# Designing an antibody Fv against an Aminobacter DnaJ-class chaperone

Target, a DnaJ-class molecular chaperone from Aminobacter (possibly one domain): MTGTALYEVLGVGRNATPDEINNAYVEKVSNLPNCGISGLIVKVFGLKYHFDYAYSVLGNASKRSLYDAEPDKFDSATPNYLGF

Starting antibody Fv, numbered sequentially along each chain: VH: DVQLQESGPSLVKPSQTLSLTCSVTGDSVTIGVLSWIRKFPGNRLEYMGYVFLDGILDYNPSLKSRISITRDTSKNQYYLDLNSVTTEDTATYYCANVMKDYWGQGTLVTVSA VL: DIVLTQSPATLSVTPGNSVSLSCRASQSVLISLHWYQQKSHESPRLLIKYTSHLDSGIPSRFRGRGRGTRFRLSINSVETEDFGMYFCQQDFLDNYTFGGGTKLEIK

Modelled complex:
């Protein structure tokens, strides 16, 4: 769903509070695996970028309001997650 | 379990190409991402670029016109070519996976006439 | 690029005393700030990842904290093996930059 893509990246609902968004981001990036399997490392880098991007939008009140109003103007591709 | 070692010439003349090799010993799958990083005489570090095991590359934009990072998976070797060097490219060059704390020992390359 | 400014450039300390090193980012990097140590004639060594998480094998006298644009590395009761260079590094949104470093030296 286009209007919820960044919320789905962080695993929170559209009505999440700023604190819930912040905690979800911190949990996602803090628990990223640091393993040496090349395929997993590639996906971990992709996941981190998408977590960073989602929080850069949803963690900023002005950008969040813009996203909620016009989600199509933001990059909203959801990465394929492996157990995150 | 993984060791990285840089090799190549220690002296390069201006306008030439600096070519370095990073040899990986041990379990090359655990490397994953290989980066080239250099340390200038003033202790500044610069991230030059990286390559994933699947061949995806990214270069520092400031070097993009001069840099090439390649690999030979059959030899577990990664290569750095930096074209058209000047004395400002004098630095210690490292290959590394920074987040996994795998670093080579570094090789000093001096660019001098 | 996000600029990381480290201060002080040099910090002289007597072993046994505690120190604190600063890293300031030109824009928020959230918690994507990592700390490295480099001793003379050695390669850099990861100390702390994601602001405050000690890497495996790093002594507990090292402690990181901060968020956004202001970060600190603390070393309680500096030991003689702690002297060397300390670098902060960030990787927010695939932007990879290093700070200029702080030299920790014996007073």
């Amino acid at each position: 769903m286009t209007g919820t893509a960044l919320y789905e990246v962080l695993g929170v609902g559209r009505n999440a509070t700023p604190d819930e968004i912040n905690n979800a981001y911190v949990e996602k990036v803090s628990n990223l695996p640091n393993c040496g399997i090349s395929g997993l490392i590639v996906k971990v880098f992709g996941l981190k970028y998408h977590f960073d991007y989602a929080y850069s939008v949803l963690g900023n009140a002005s950008k969040r309001s813009l996203y909620d109003a016009e989600p199509d103007k933001f990059d909203s591709a959801t990465p394929n997650y492996l157990g995150f | 379990d993984v060791q990285l070692q840089e090799s190549g010439p220690s002296l390069v003349k201006p306008s030439q190409t600096l070519s370095l090799t990073c040899s990986v010993t041990g379990d090359s799958v655990t490397i994953g991402v290989l980066s080239w990083i250099r340390k200038f005489p003033g202790n500044r570090l610069e991230y030059m670029g990286y390559v994933f095991l699947d061949g995806i590359l990214d270069y520092n934009p400031s070097l993009k016109s001069r840099i090439s990072i390649t690999r030979d998976t059959s030899k577990n070797q990664y290569y750095l070519d930096l074209n058209s060097v000047t004395t400002e490219d004098t630095a210690t060059y490292y290959c590394a996976n920074v987040m996994k704390d795998y670093w080579g020992q570094g090789t000093l390359v001096t660019v001098s006439a | 690029d996000i600029v990381l400014t480290q201060s002080p450039a040099t910090l002289s300390v007597t072993p046994g005393n505690s120190v604190s090193l600063s890293c300031r980012a030109s824009q928020s990097v959230l918690i994507s700030l990592h700390w490295y140590q480099q001793k003379s004639h050695e390669s850099p060594r990861l100390l702390i990842k994601y602001t405050s998480h000690l890497d495996s094998g790093i002594p507990s006298r090292f402690r990181g904290r901060g968020r956004g644009t202001r970060f600190r590395l603390s070393i309680n009761s500096v030991e003689t093996e702690d002297f060397g260079m300390y670098f902060c590094q960030q990787d927010f949104l695939d932007n990879y930059t290093f700070g200029g470093g702080t030299k920790l030296e014996i007073k």

All structures and binding outcomes here are computed; none was measured.

## The heavy- and light-chain loops

Round 1 makes heavy-chain T30Q/I31F/M99N, in CDR-H1 and CDR-H3, and the ranking is essentially unchanged. Neither version has a reliable placement on the target, so no contacts can be compared. The starting Fv remains the best design so far.

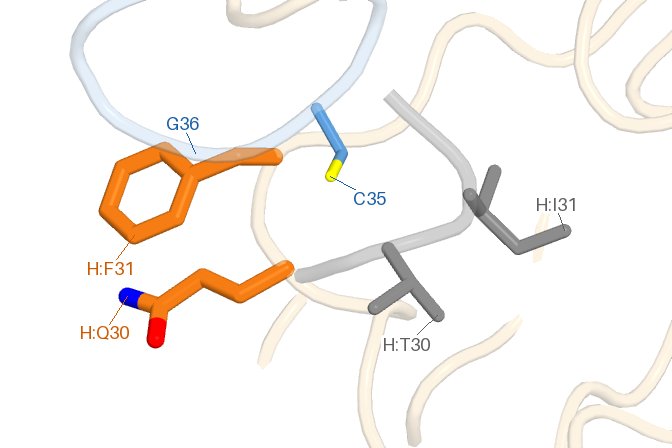
Heavy-chain T30Q/I31F with target Cys35 and Gly36, showing old side chains in gray, new ones in orange and target residues in blue. The close-ups each come from a single predicted structure, whose polar contacts are dashed; the description keeps to bonds found in a majority of the models.

In round 2, light-chain S32Q in CDR-L1 ranks lower. Glutamine is longer than serine, but with docking still uncertain, no contact explains the decline. Ser32 stays.

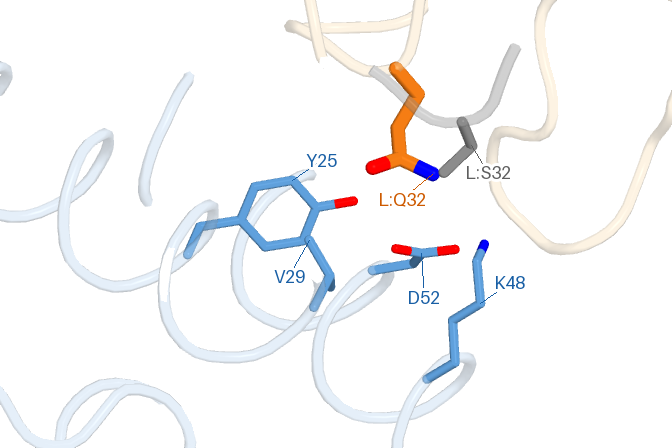
Light-chain S32Q with target Tyr25, Val29, Lys48 and Asp52.

Round 3 tries heavy-chain L53I in CDR-H2, and the predicted effect is neutral. Exchanging these similar hydrophobic residues leaves the placement unresolved, and Leu53 is retained.

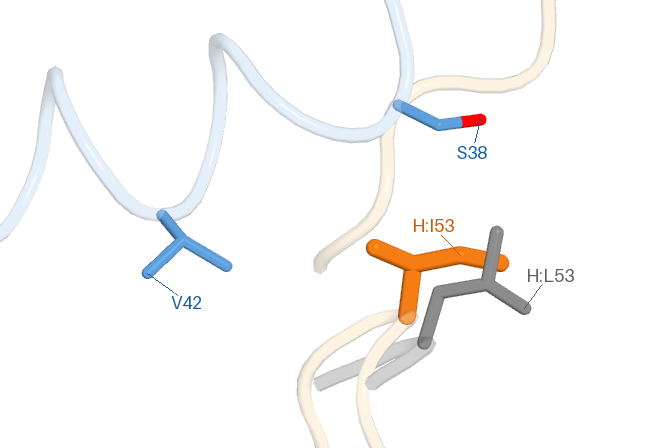
Heavy-chain L53I with target Ser38 and Val42.

Next door, heavy-chain F52L ranks about the same in round 4. Replacing the ring with an aliphatic side chain yields no dependable complex either, so Phe52 remains.

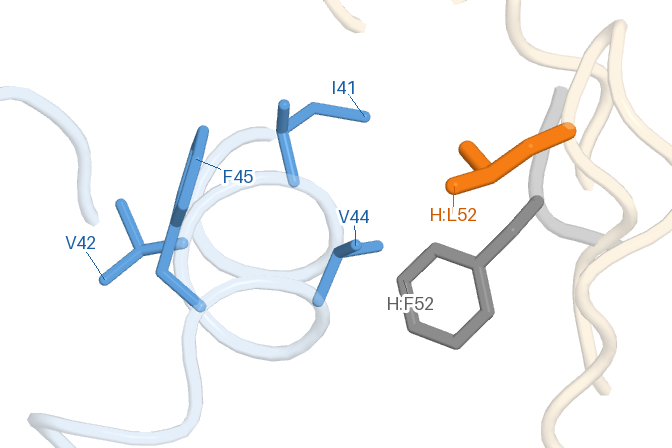
Heavy-chain F52L with target Ile41, Val42, Val44 and Phe45.

Light-chain Y50W, in round 5, is predicted to diminish binding. This CDR-L2 substitution enlarges the ring and removes a hydroxyl, but the uncertain docking hides whether either matters. Tyr50 stays.

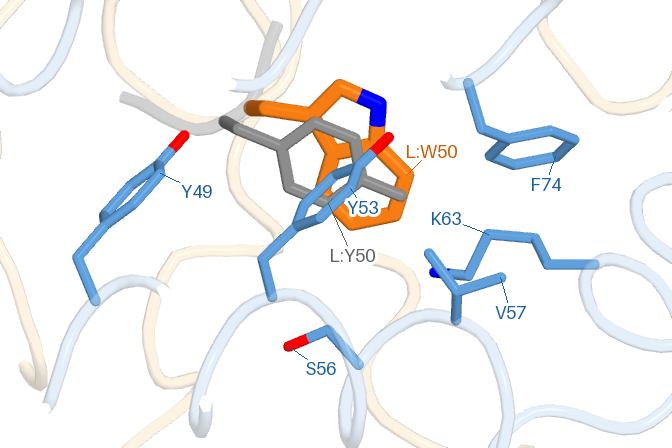
Light-chain Y50W with target Tyr49, Tyr53, Ser56 and Val57.

Round 6 combines heavy-chain M99W with light-chain L30V/T51S, and the modelled interface improves. A credible complex now emerges. Heavy-chain Trp99 rests against target Phe45 and Lys48, while light-chain Val30 meets target Tyr25 and Tyr55, all helical residues. Light-chain Ser51 makes no consistent contact.

Tryptophan's broad ring plausibly suits both a phenyl ring and the hydrocarbon stem of lysine, though no substitution can be credited individually. All three carry forward into the new best design so far.

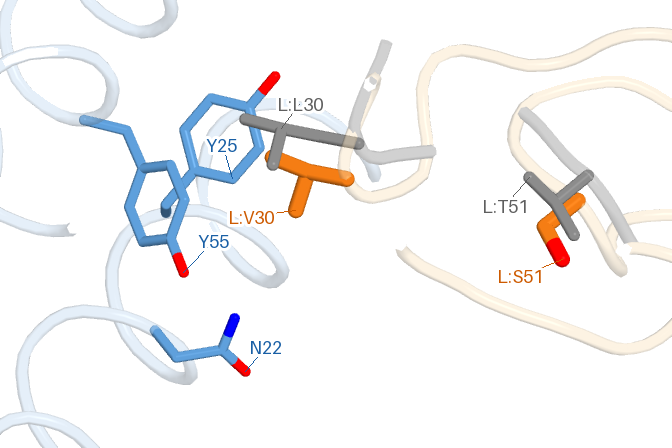
Light-chain L30V/T51S with target Asn22, Tyr25 and Tyr55.

## Loops facing the target helices

With light-chain F92G in round 7, the predicted effect is strongly negative. Phe92, in CDR-L3, lies against target Asp52; with glycine, the Fv no longer docks reliably. Losing the ring's surface and loosening the loop could both contribute. The substitution is discarded.

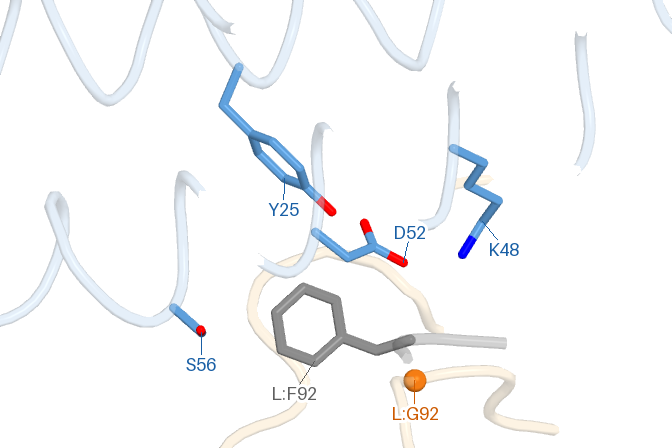
Light-chain F92G with target Tyr25, Lys48, Asp52 and Ser56.

Round 8 joins heavy-chain L53S/W99M to light-chain V30W and ranks much lower. Heavy-chain Leu53 only grazes target Ser38, so the likelier causes are removing Trp99 from target Phe45 and Lys48, or crowding Val30's place beside target Tyr25 and Tyr55. The placement becomes uncertain, and none of the three is kept.

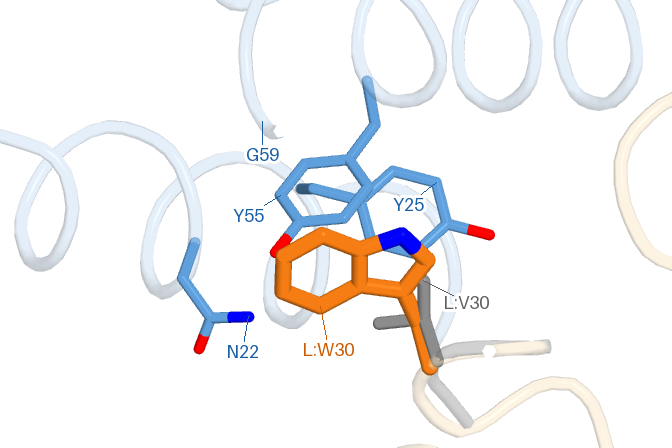
Light-chain V30W with target Asn22, Tyr25, Tyr55 and Gly59.

In round 9, heavy-chain V29T/V33L plus light-chain I31N/L93V is predicted to diminish binding sharply. Beforehand, heavy-chain Val29 has no regular partner and Val33 touches target Phe45. Light-chain Ile31 meets target Val26 and Val29, while Leu93 lies against target Tyr49, Asp52 and Tyr53, with a backbone hydrogen bond to Asp52.

The variant has no trustworthy placement and is dropped. Polar asparagine may suit the valines poorly, and valine may be too short at light-chain 93, but these effects cannot be separated.

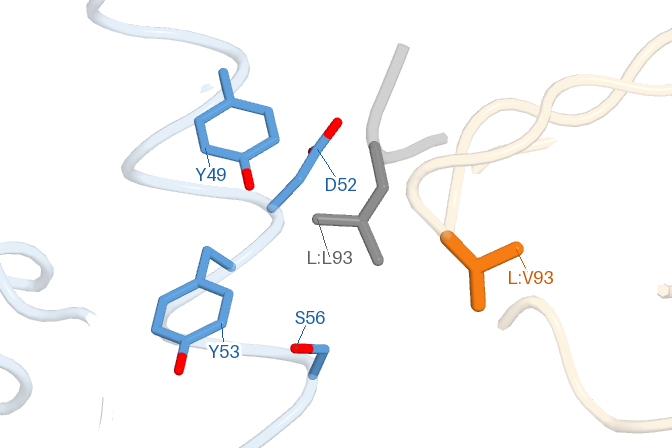
Light-chain L93V with target Tyr49, Asp52, Tyr53 and Ser56.

Round 10 pairs heavy-chain G32N with light-chain V30L/Y50N, and the modelled interface deteriorates. Heavy-chain Gly32 brushes target Ile41, light-chain Val30 meets the two tyrosines, and light-chain Tyr50 covers target Val29 and Lys48. Afterwards, docking is unreliable. Asparagine probably cannot replace that ring's packing, although the other substitutions may contribute. The set is rejected.

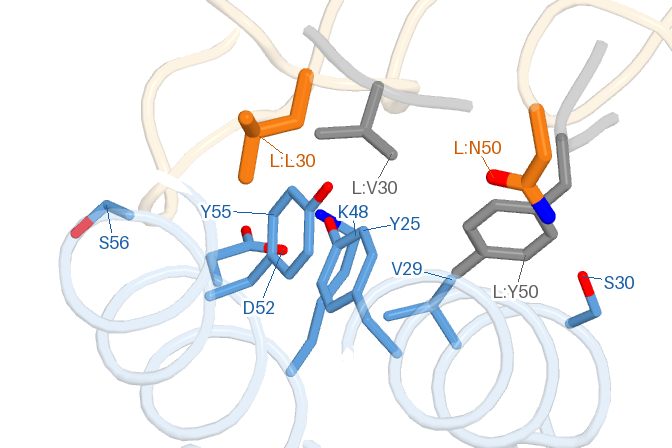
Light-chain V30L/Y50N with target Tyr25, Val29, Lys48 and Tyr55.

## CDR-L3 and the heavy-chain loops

Heavy-chain I31S with light-chain F92Y/L93S ranks far lower in round 11. Heavy-chain Ile31 has no persistent contact to lose, whereas light-chain Phe92 and Leu93 both meet target Asp52. Serine at 93 may leave target Tyr49 and Tyr53 without a hydrophobic partner. The complex is no longer well defined, and the round 6 design stands.

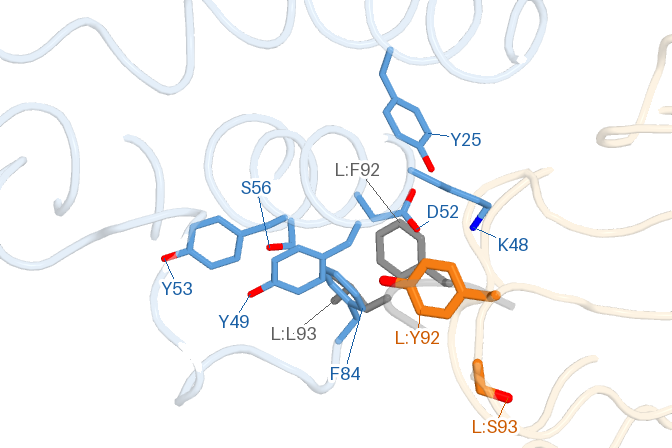
Light-chain F92Y/L93S with target Tyr49, Asp52 and Tyr53.

Round 12 tests light-chain F92Y alone, and it is predicted to boost binding. Tyrosine lies against target Asp52 as phenylalanine did, and the Fv shifts position. The hydroxyl may suit these polar surroundings, but no new hydrogen bond from it explains the gain. This becomes the best design so far, suggesting that round 11 suffered from one or both serines.

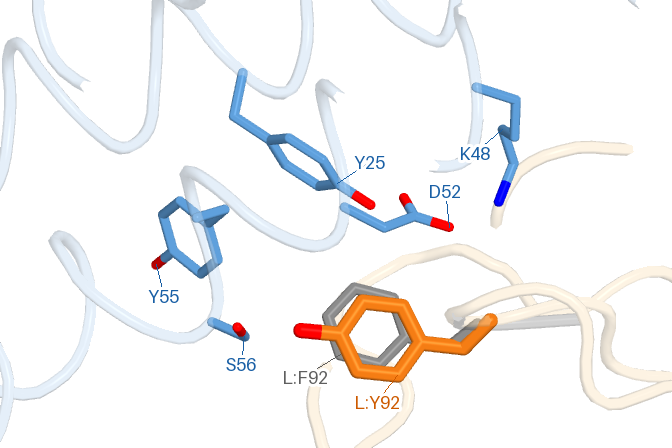
Light-chain F92Y with target Tyr25, Lys48, Asp52 and Tyr55.

For heavy-chain G32F in round 13, the predicted effect is negative. Neither residue holds a target contact at this CDR-H1 position. The Fv moves and heavy-chain Trp99 regains packing against target Phe45, so the contacts do not account for the decline. Gly32 stays.

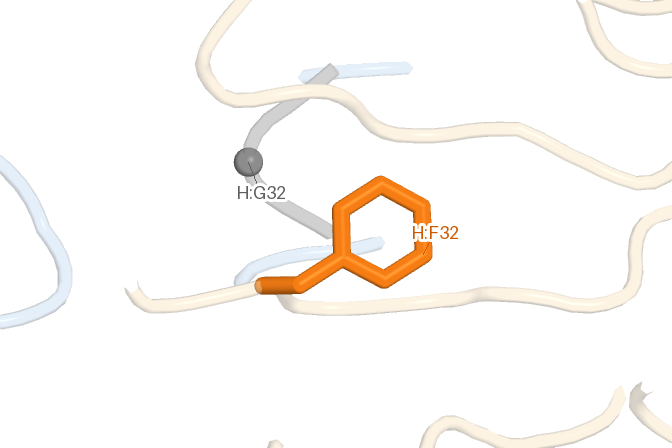
Heavy-chain G32F, with no target residue close enough to be drawn.

Light-chain L93F ranks lower in round 14. Phenylalanine preserves leucine's contacts, including the backbone hydrogen bond, and also reaches target Ser56. However, the Fv shifts and light-chain Asp94 loses touch with target Tyr49. The bulkier ring may disturb its neighbour's fit, and Leu93 is retained.

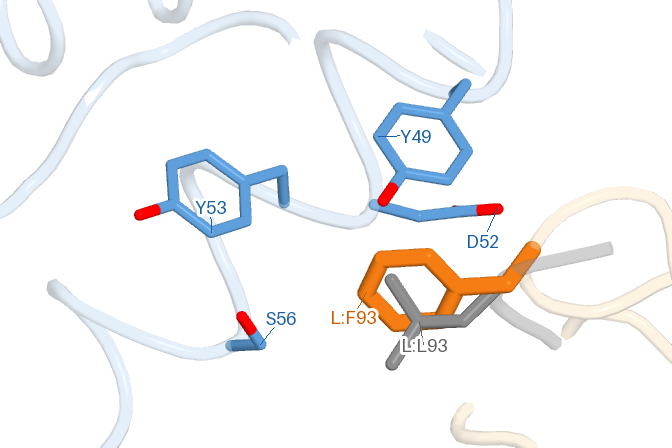
Light-chain L93F with target Tyr49, Asp52, Tyr53 and Ser56.

Round 15 combines heavy-chain G32F/V33A/K100L with light-chain Y96W, and the modelled interface improves greatly. Heavy-chain positions 32 and 33 previously had no steady partners; now Phe32 lies against target Ser38 and Gly39, and Ala33 skims Ile41. Heavy-chain Leu100 gives up lysine's contact with target Cys35. Light-chain Trp96 trades tyrosine's hydrogen bond to target Lys43 for packing against Phe45.

As the Fv repositions, heavy-chain Val2, Val29 and Ile31 gather around Ile37 in the target's loop, while light-chain Arg67 loses its hydrogen bond to target Tyr55. Added hydrophobic packing plausibly outweighs the lost bonds. Since G32F alone ranked lower, any benefit from it seems to depend on its companions, perhaps on room made by Ala33. All four are kept.

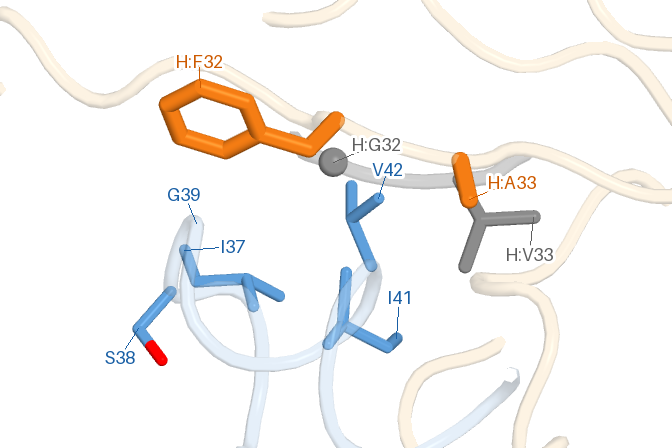
Heavy-chain G32F/V33A with target Ile37, Ser38, Gly39, Ile41 and Val42.

## The interface as a whole

The round 15 design is the best overall, ranking far above the start with a confidently predicted interface. It carries heavy-chain G32F/V33A/M99W/K100L and light-chain L30V/T51S/F92Y/Y96W.

Final sequence: VH: DVQLQESGPSLVKPSQTLSLTCSVTGDSVTIFALSWIRKFPGNRLEYMGYVFLDGILDYNPSLKSRISITRDTSKNQYYLDLNSVTTEDTATYYCANVWLDYWGQGTLVTVSA VL: DIVLTQSPATLSVTPGNSVSLSCRASQSVVISLHWYQQKSHESPRLLIKYSSHLDSGIPSRFRGRGRGTRFRLSINSVETEDFGMYFCQQDYLDNWTFGGGTKLEIK

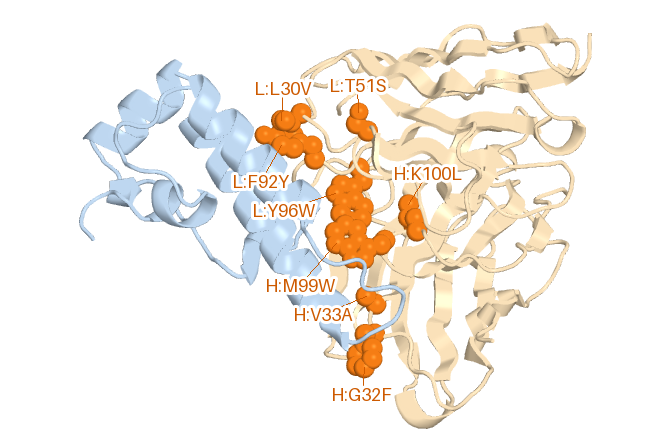
The final complex, with the target pale blue, the binder pale orange and side chains that differ from the start as orange spheres.

The predictions favor aromatic and hydrophobic cover for the target helix around Phe45, supplied by heavy-chain Tyr50, Phe52, Val98 and Trp99 and light-chain Trp96. Target Ile37 draws heavy-chain Val2, Val29, Ile31 and Tyr102, with Phe32 against the adjoining Ser38 and Gly39.

Target Lys48 takes both packing and polar partners: heavy-chain Trp99 and light-chain Tyr50 lie against it, light-chain Ser32 forms a hydrogen bond, and light-chain Asp91 forms a salt bridge. Near target Asp52, the predictions favor a ring at light-chain 92, preferably tyrosine, and leucine at 93. Compact hydrophobic residues at light-chain 30 and 31 meet target Tyr25, Val26, Val29 and Tyr55.

They disfavor light-chain Gly92, light-chain Phe93 and heavy-chain Phe32 introduced alone. Light-chain Gln32 and Trp50 also rank lower, though only tested before docking was reliable. Combinations that shrink light-chain Leu93, enlarge Val30 or put asparagine at 31 or 50 fare poorly too, without revealing which substitution is responsible.